Q: The target is a DOPA 4,5-dioxygenase family protein from Pseudomonadota: MPRRPENIYPRYHAHVYFGPATVEQARALRELAMVELASAASIGRFHEKLVGPHPHWSFQMAFGAESFEQVIGWLETKRAGLDVLVHGETGDDYADHTAHAMWLGNDAPLDLSGFTPKNA

The starting binder is a nanobody: EVQLVESGGGLVQAGESLRLSCAASGSISDFDFMGWYRQPPGKQREGVAAIESDDTAVYAESVKGRFAISKANAKNTVYLQMNSLRPEDTAVYYCKVQYDYRHYWGQGTQVTVSS

Backbone model:
Amino acid sequence: MPRRPENIYPRYHAHVYFGPATVEQARALRELAMVELASAASIGRFHEKLVGPHPHWSFQMAFGAESFEQVIGWLETKRAGLDVLVHGETGDDYADHTAHAMWLGNDAPLDLSGFTPKNA
Amino acid sequence: EVQLVESGGGLVQAGESLRLSCAASGSISDFDFMGWYRQPPGKQREGVAAIESDDTAVYAESVKGRFAISKANAKNTVYLQMNSLRPEDTAVYYCKVQYDYRHYWGQGTQVTVSS
């Protein structure tokens, strides 16, 4: 079972994953977030391409610990089956995408080639 | 570092129109998106409309068909045209921008719609 989100980090990114068959669903979700989560989260660009470590198309949401329950609860209600990577933002990019990675729905293997372990 | 100045609020009768303006201290073509949010008396702030850099507009269900968001890049200004106003539209209206994942808010402008 993928690790479920826990509010134990100071800041977070959530990456909503989608693809060609779900692009309009993800676009609608992002548009809804722009209206409903304006005070709780920053909403990133809509990527119809692979970016960074992500194995799917995606858009990002960025939020702090103070908004965690609101954003995660909203995603659970609204994501409608889209998988979401939720990771801590601790200053260690490798750990944030490995030890600090958490999931709503199914997990996915990340491309970690661009990250260097700080404690390795 | 982004400053926003709202204008255009006031007292109007139900069924009338108002146009809100929000002037920004930077080029609005560089923003992630801009939007209008409102806080009705005794309620939490709620989203009204947002517009992306490519002019894609989104609306809360309660205002669709009555309100229109637009922008004028040359004037660094975002507008909210509010038609067919109802008493339940009474609120302080706030302009917001998201730039580089940061939120910047205006001071708010009061809109009061009397029946």

How does it sit?

A: Numbering sequentially along each chain, binder F33, Y37, E52 and V58 meet the target helix bearing R30, E31 and M34. In CDR3, binder K96, Q98, Y101 and H103 follow the target loop from A38 to G44. All structures and binding outcomes here are computational predictions, not measurements.

Q: Binder V58 rests against target E31, while Q98 touches target S42 and hydrogen-bonds to I43's backbone. Does V58→E + Q98→N weaken binding?

A: Yes, drastically, as predicted. No reliable pose emerges. Glutamate may repel target E31, and asparagine may fall short of the loop.

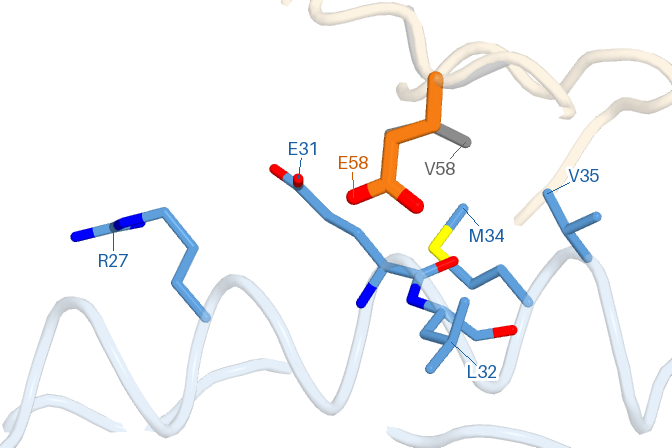
V58→E is overlaid on the earlier pose near target E31 and M34, with the old side chain gray, the new orange and target residues blue. These views use one predicted model apiece and draw its polar contacts as dashes; some don't hold up in repeat predictions, and the text doesn't count them.

Q: Binder E52 forms a salt bridge with target R30 and touches M34, but lies near negative E31. A57 has no steady contact. With E52→Q + A57→S, does the binder hold differently?

A: Yes, its predicted hold improves, and this becomes the working design. Q52 hydrogen-bonds to target R30 and still touches M34, while S57 stays clear. Removing the charge beside target E31 plausibly helps.

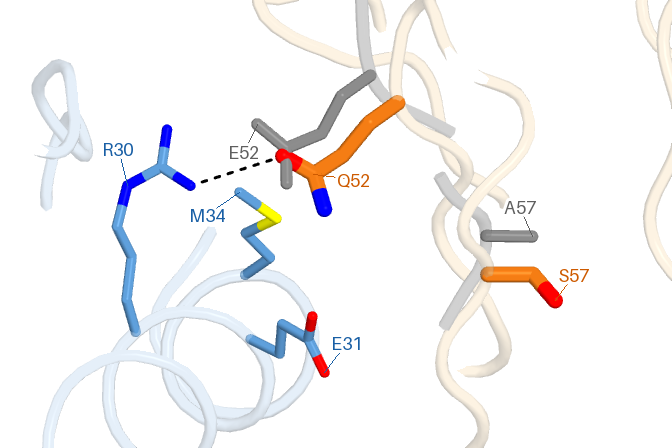
E52→Q + A57→S is shown with target R30, E31 and M34.

Q: Binder Y59 grazes target V35, and Q98 engages target S42 and I43. Would Y59→F + Q98→H be preferred?

A: No, the working design is predicted to bind far better. The variant has no dependable pose. A ring may fit the loop poorly, but either change could be responsible.

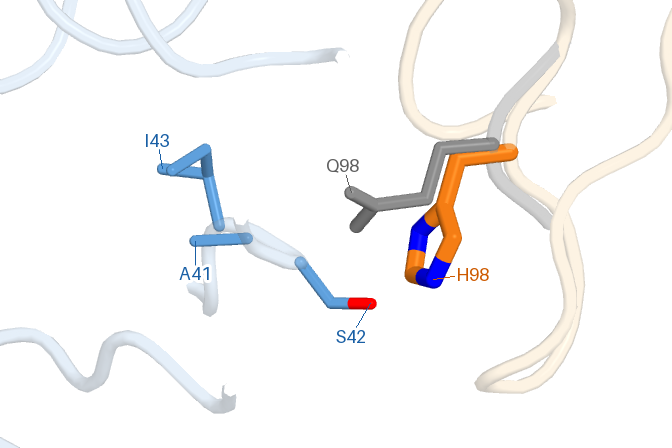
Q98→H is overlaid on the earlier pose beside target A41, S42 and I43.

Q: Binder H103 hydrogen-bonds to target S42, and Y59 skims target V35. Is Y59→F + H103→F a help or a hindrance?

A: A severe predicted hindrance, with no settled pose. Both changes remove polar groups, but their effects cannot be separated.

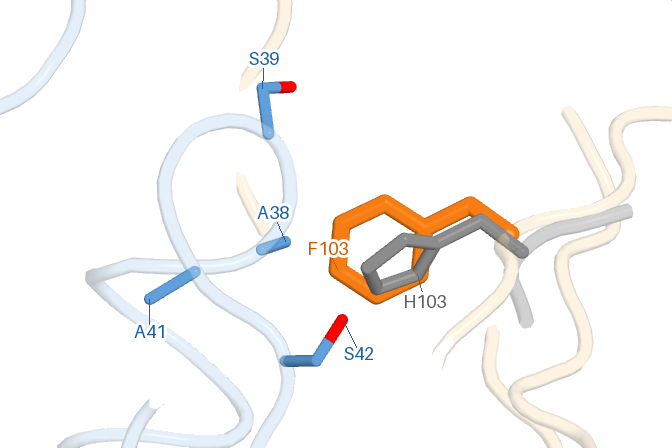
H103→F is shown near target A38, S39 and S42.

Q: Binder F33 lies against target M34 and I43, with Y59 again at V35. Is the binder improved by F33→H + Y59→F?

A: It appears not; predicted binding falls steeply, leaving no credible pose. Histidine may be too polar for those greasy neighbors, though Y59→F, shared by three failed variants, is also suspect.

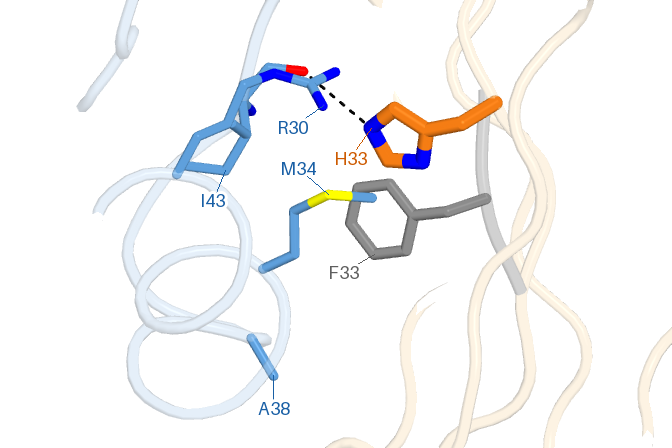
F33→H is shown with target M34, A38 and I43.

Q: Binder Y101 touches target S42 and G44, its backbone bonding to S42. R102 has no steady partner. Does Y101→L + R102→D weaken binding?

A: No, predicted binding strengthens greatly, giving a new working design. L101 keeps the backbone bond and reaches target strand residues H13, Q60 and A62, suggesting leucine fits where tyrosine cannot. D102 makes no steady contact. Binder D32 gains a salt bridge with target R45, although Q98 loses its bond to I43.

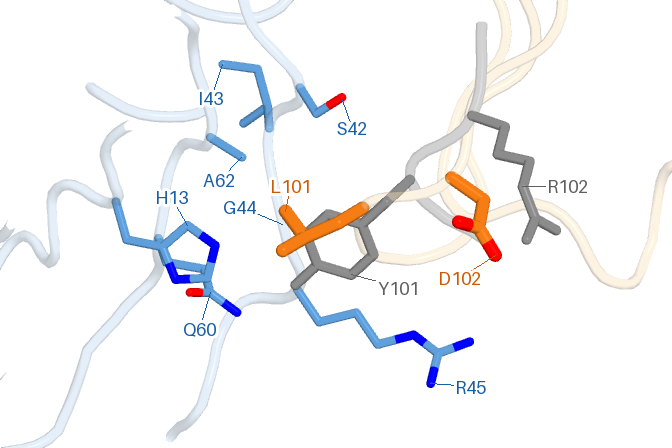
Y101→L + R102→D is shown with target H13, S42, Q60 and A62.

Q: Binder Q52 now hydrogen-bonds to target R30 and E31 and touches M34, while Y99 leans on target R45. Does Q52→A + Y99→R alter the hold?

A: Yes, the predicted hold is far weaker, with no trustworthy pose. Alanine may leave a gap at the helix, and arginine may repel target R45.

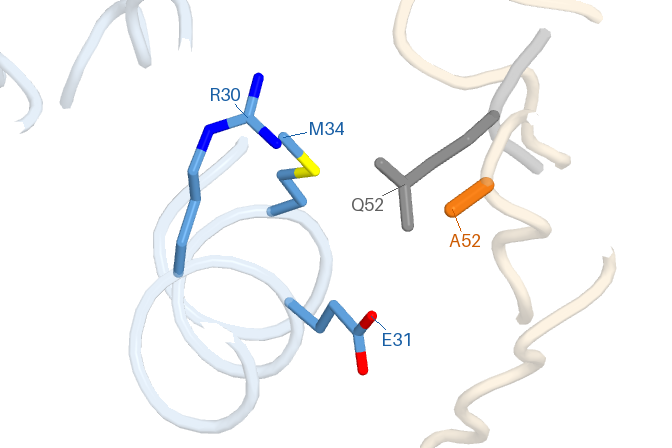
Q52→A is shown with target R30, E31 and M34.

Q: Binder F33 contacts target M34, A38 and I43, and D100 rests on target R45. Would F33→Y + D100→H be preferred?

A: No, the working design is predicted to bind better. Y33 loses target A38, and H100 only brushes the loop. The added hydroxyl may crowd a nonpolar spot, or target R45 may miss the acid.

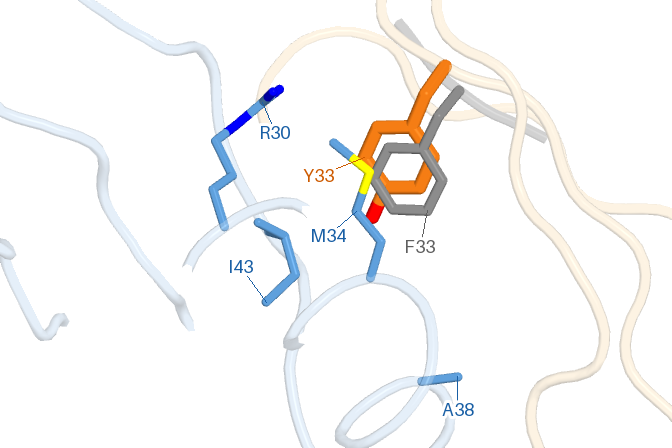
F33→Y is shown with target M34, A38 and I43.

Q: Binder D32 pairs with target R45, and L101 nestles among target H13, S42, Q60 and A62. What is your verdict on D32→Q + L101→Q?

A: A major predicted hindrance, without a convincing pose. Losing both a charge pair and a nonpolar fit probably explains it.

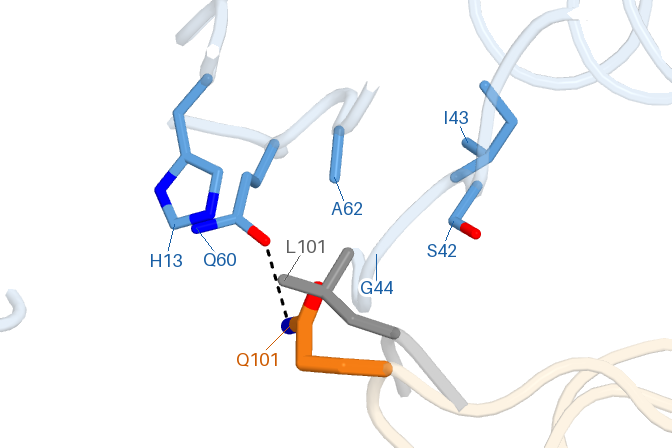
L101→Q is shown with target H13, S42, Q60 and A62.

Q: Binder D30 has no steady contact, A50 touches target M34, and H103 bonds to target S42. Does D30→G + A50→L + H103→G improve the binder?

A: It appears so; predicted binding improves, and all three carry forward. L50 sits against target M34, G30 grazes target R45, and G103 has no steady contact. Binder G47 gains a backbone bond with target V35, and Q98 bonds to S42, while some contacts with target A38 and S39 go. Leucine may cover the methionine better, but no change is isolated.

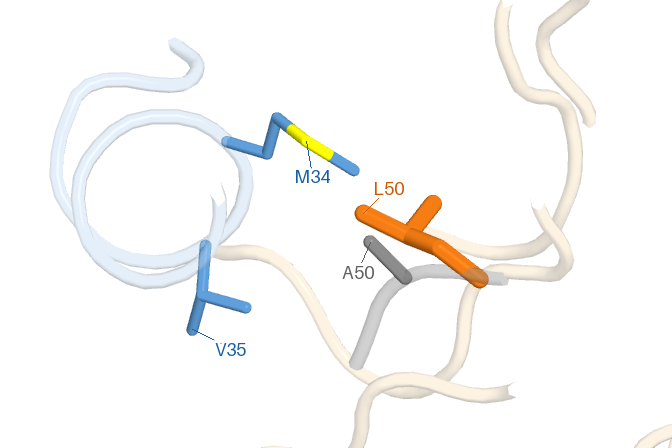
A50→L is shown with target M34 and V35.

Q: Binder D100 bonds to target R45's backbone, and L101 meets target S42, Q60 and A62. Does D100→E + L101→W weaken binding?

A: Yes, sharply, in the prediction. E100 gains a salt bridge with target R45, but binder D32 switches from that arginine to target R30. W101 retains only target Q60, suggesting it is too bulky.

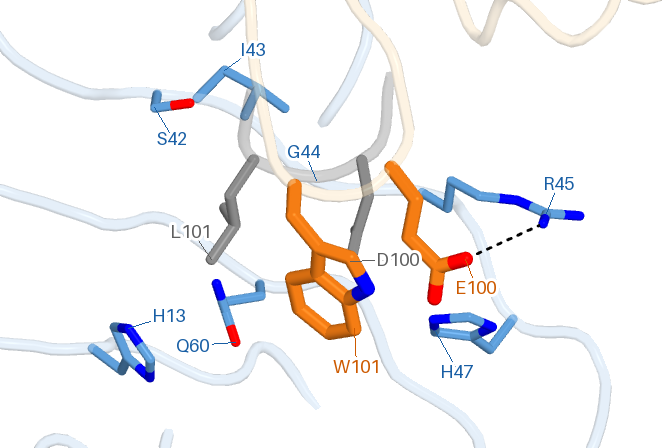
D100→E + L101→W is shown with target S42, R45 and Q60.

Q: Binder D32 pairs with target R45, and Q98 bonds to target S42. Does D32→I + Q98→V change the hold?

A: Yes, it is predicted to loosen greatly. I32 lies against target G44 and R45, and V98 just skims I43. Nonpolar contact apparently cannot replace the lost polar bonds.

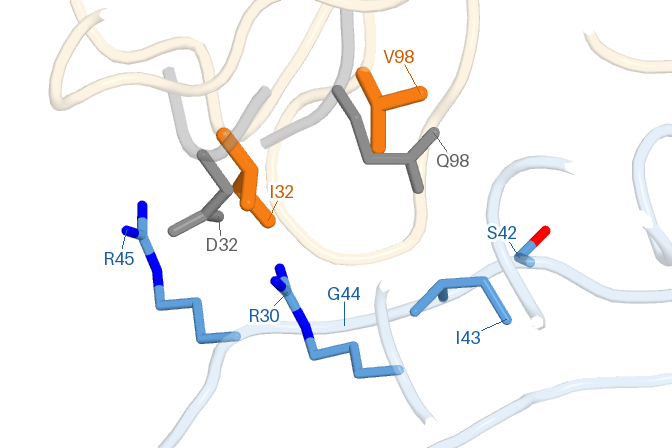
D32→I + Q98→V is shown with target S42, I43, G44 and R45.

Q: Besides binder D32's salt bridge to target R45, Y99 brushes that arginine. Would D32→V + Y99→K be preferred?

A: No, the working design has stronger predicted binding. V32 touches target R45 without pairing charges, K99 has no steady contact, and binder D100 loses its bond there. A more positive binder surface probably suits the arginine poorly.

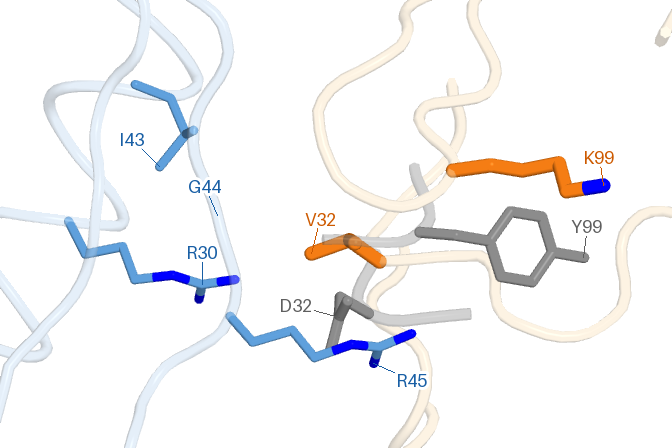
D32→V + Y99→K is shown with target G44 and R45.

Q: Binder L50 and Q52 both touch target M34, and Q52 bonds to target R30 and E31. Is L50→A + Q52→L a help or a hindrance?

A: Neither, really; predicted binding is about level, so the working design stays. A50 grazes target M34 and V35, while L52 keeps M34 without the hydrogen bonds. Those bonds may be dispensable, or renewed contacts with target A38 and S39 may compensate.

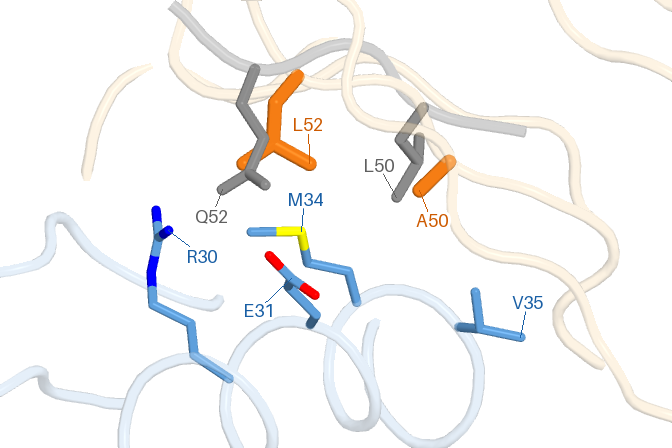
L50→A + Q52→L is shown with target R30, E31, M34 and V35.

Q: Binder D32 and D100 hold target R45, and Q52 bridges target R30 and E31. Is the binder improved by D32→Y + Q52→E + D100→S?

A: It appears not; predicted binding worsens greatly. Y32 touches target G44 and R45, S100 loses contact, and E52 pairs with target R30 but again sits near E31. Removing acids from the arginine and placing one beside a glutamate may both cost.

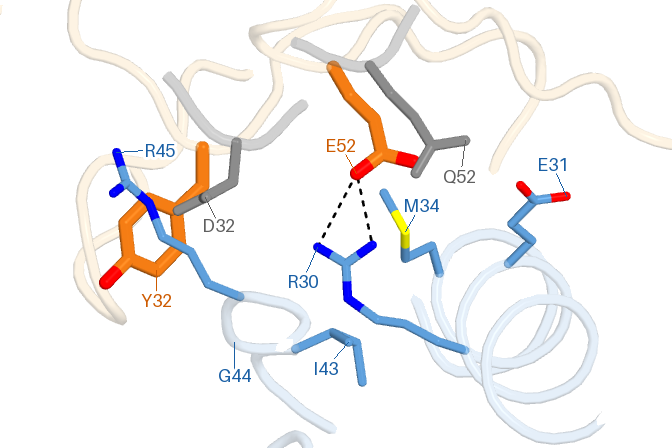
Q52→E + D32→Y is shown with target R30, E31 and R45.

Q: Binder L50 touches target M34, and Y99 skims target R45. Does L50→G + Y99→N weaken binding?

A: Yes, heavily, by prediction, and no reliable pose remains. Glycine may expose target M34 or loosen the binder's strand, though losing the tyrosine could also matter.

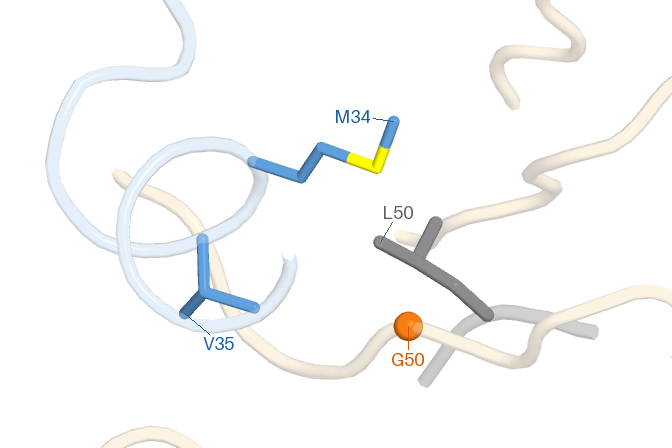
L50→G is shown with target M34 and V35.

Q: Binder G30 grazes target R45, while L101 touches target Q60 and A62 and bonds to S42. Does G30→H + L101→P affect the hold?

A: Yes, the predicted hold weakens. H30 gains a backbone bond to target R45, but binder D32 and D100 lose their bonds there. P101 loses steady contact, plausibly because proline lacks a backbone NH and restricts the loop.

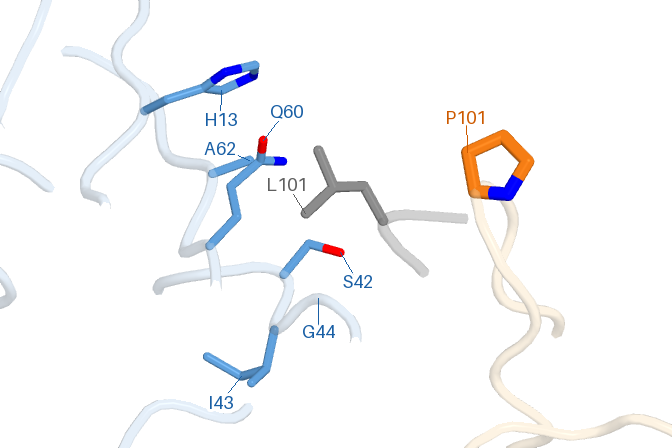
L101→P is shown with target S42, Q60 and A62.

Q: Binder G30 skims target R45, L50 touches target M34, and L101 meets target S42, Q60 and A62. Would G30→D + L50→A + L101→Y be preferred?

A: No, the working design is predicted to bind better. D30's backbone bonds to target R45 and A50 keeps M34, but Y101 only brushes S42, and binder D32 turns to target R30. Again, a ring seems to fit poorly at binder position 101.

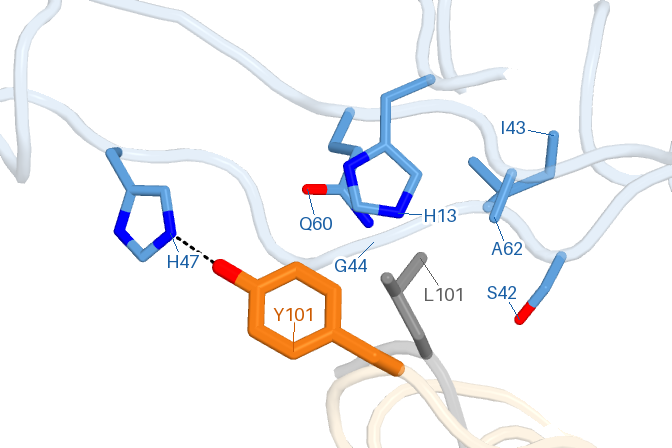
L101→Y is shown with target S42, Q60 and A62.

Q: Which design is best overall?

A: The one carrying D30→G + A50→L + E52→Q + A57→S + Y101→L + R102→D + H103→G, predicted to bind far better than the start: EVQLVESGGGLVQAGESLRLSCAASGSISGFDFMGWYRQPPGKQREGVALIQSDDTSVYAESVKGRFAISKANAKNTVYLQMNSLRPEDTAVYYCKVQYDLDGYWGQGTQVTVSS

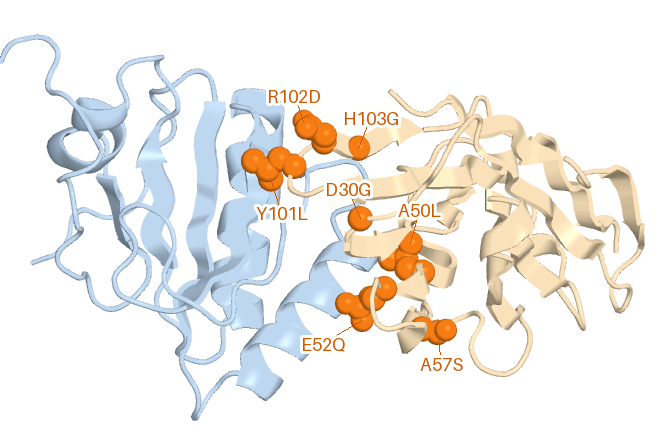
The whole final complex shows the target pale blue, the binder pale orange and the changed side chains as orange spheres.

Q: What does this target want from a binder?

A: Changes come in groups, so individual preferences are inferred. The predictions favor leucine at binder 101 against target Q60 and A62, aspartates at binder 32 and 100 around target R45, and glutamine at 98 beside target S42. Around target M34, they favor binder F33, L50 and an uncharged residue of some length at 52, with Y37 and G47 bonding to the helix backbone.

They disfavor acids facing target E31, positive charges near target R45, glycine at binder 50, and aromatics, glutamine or proline at binder 101. Binder Y59 is safest kept, although its role is unresolved.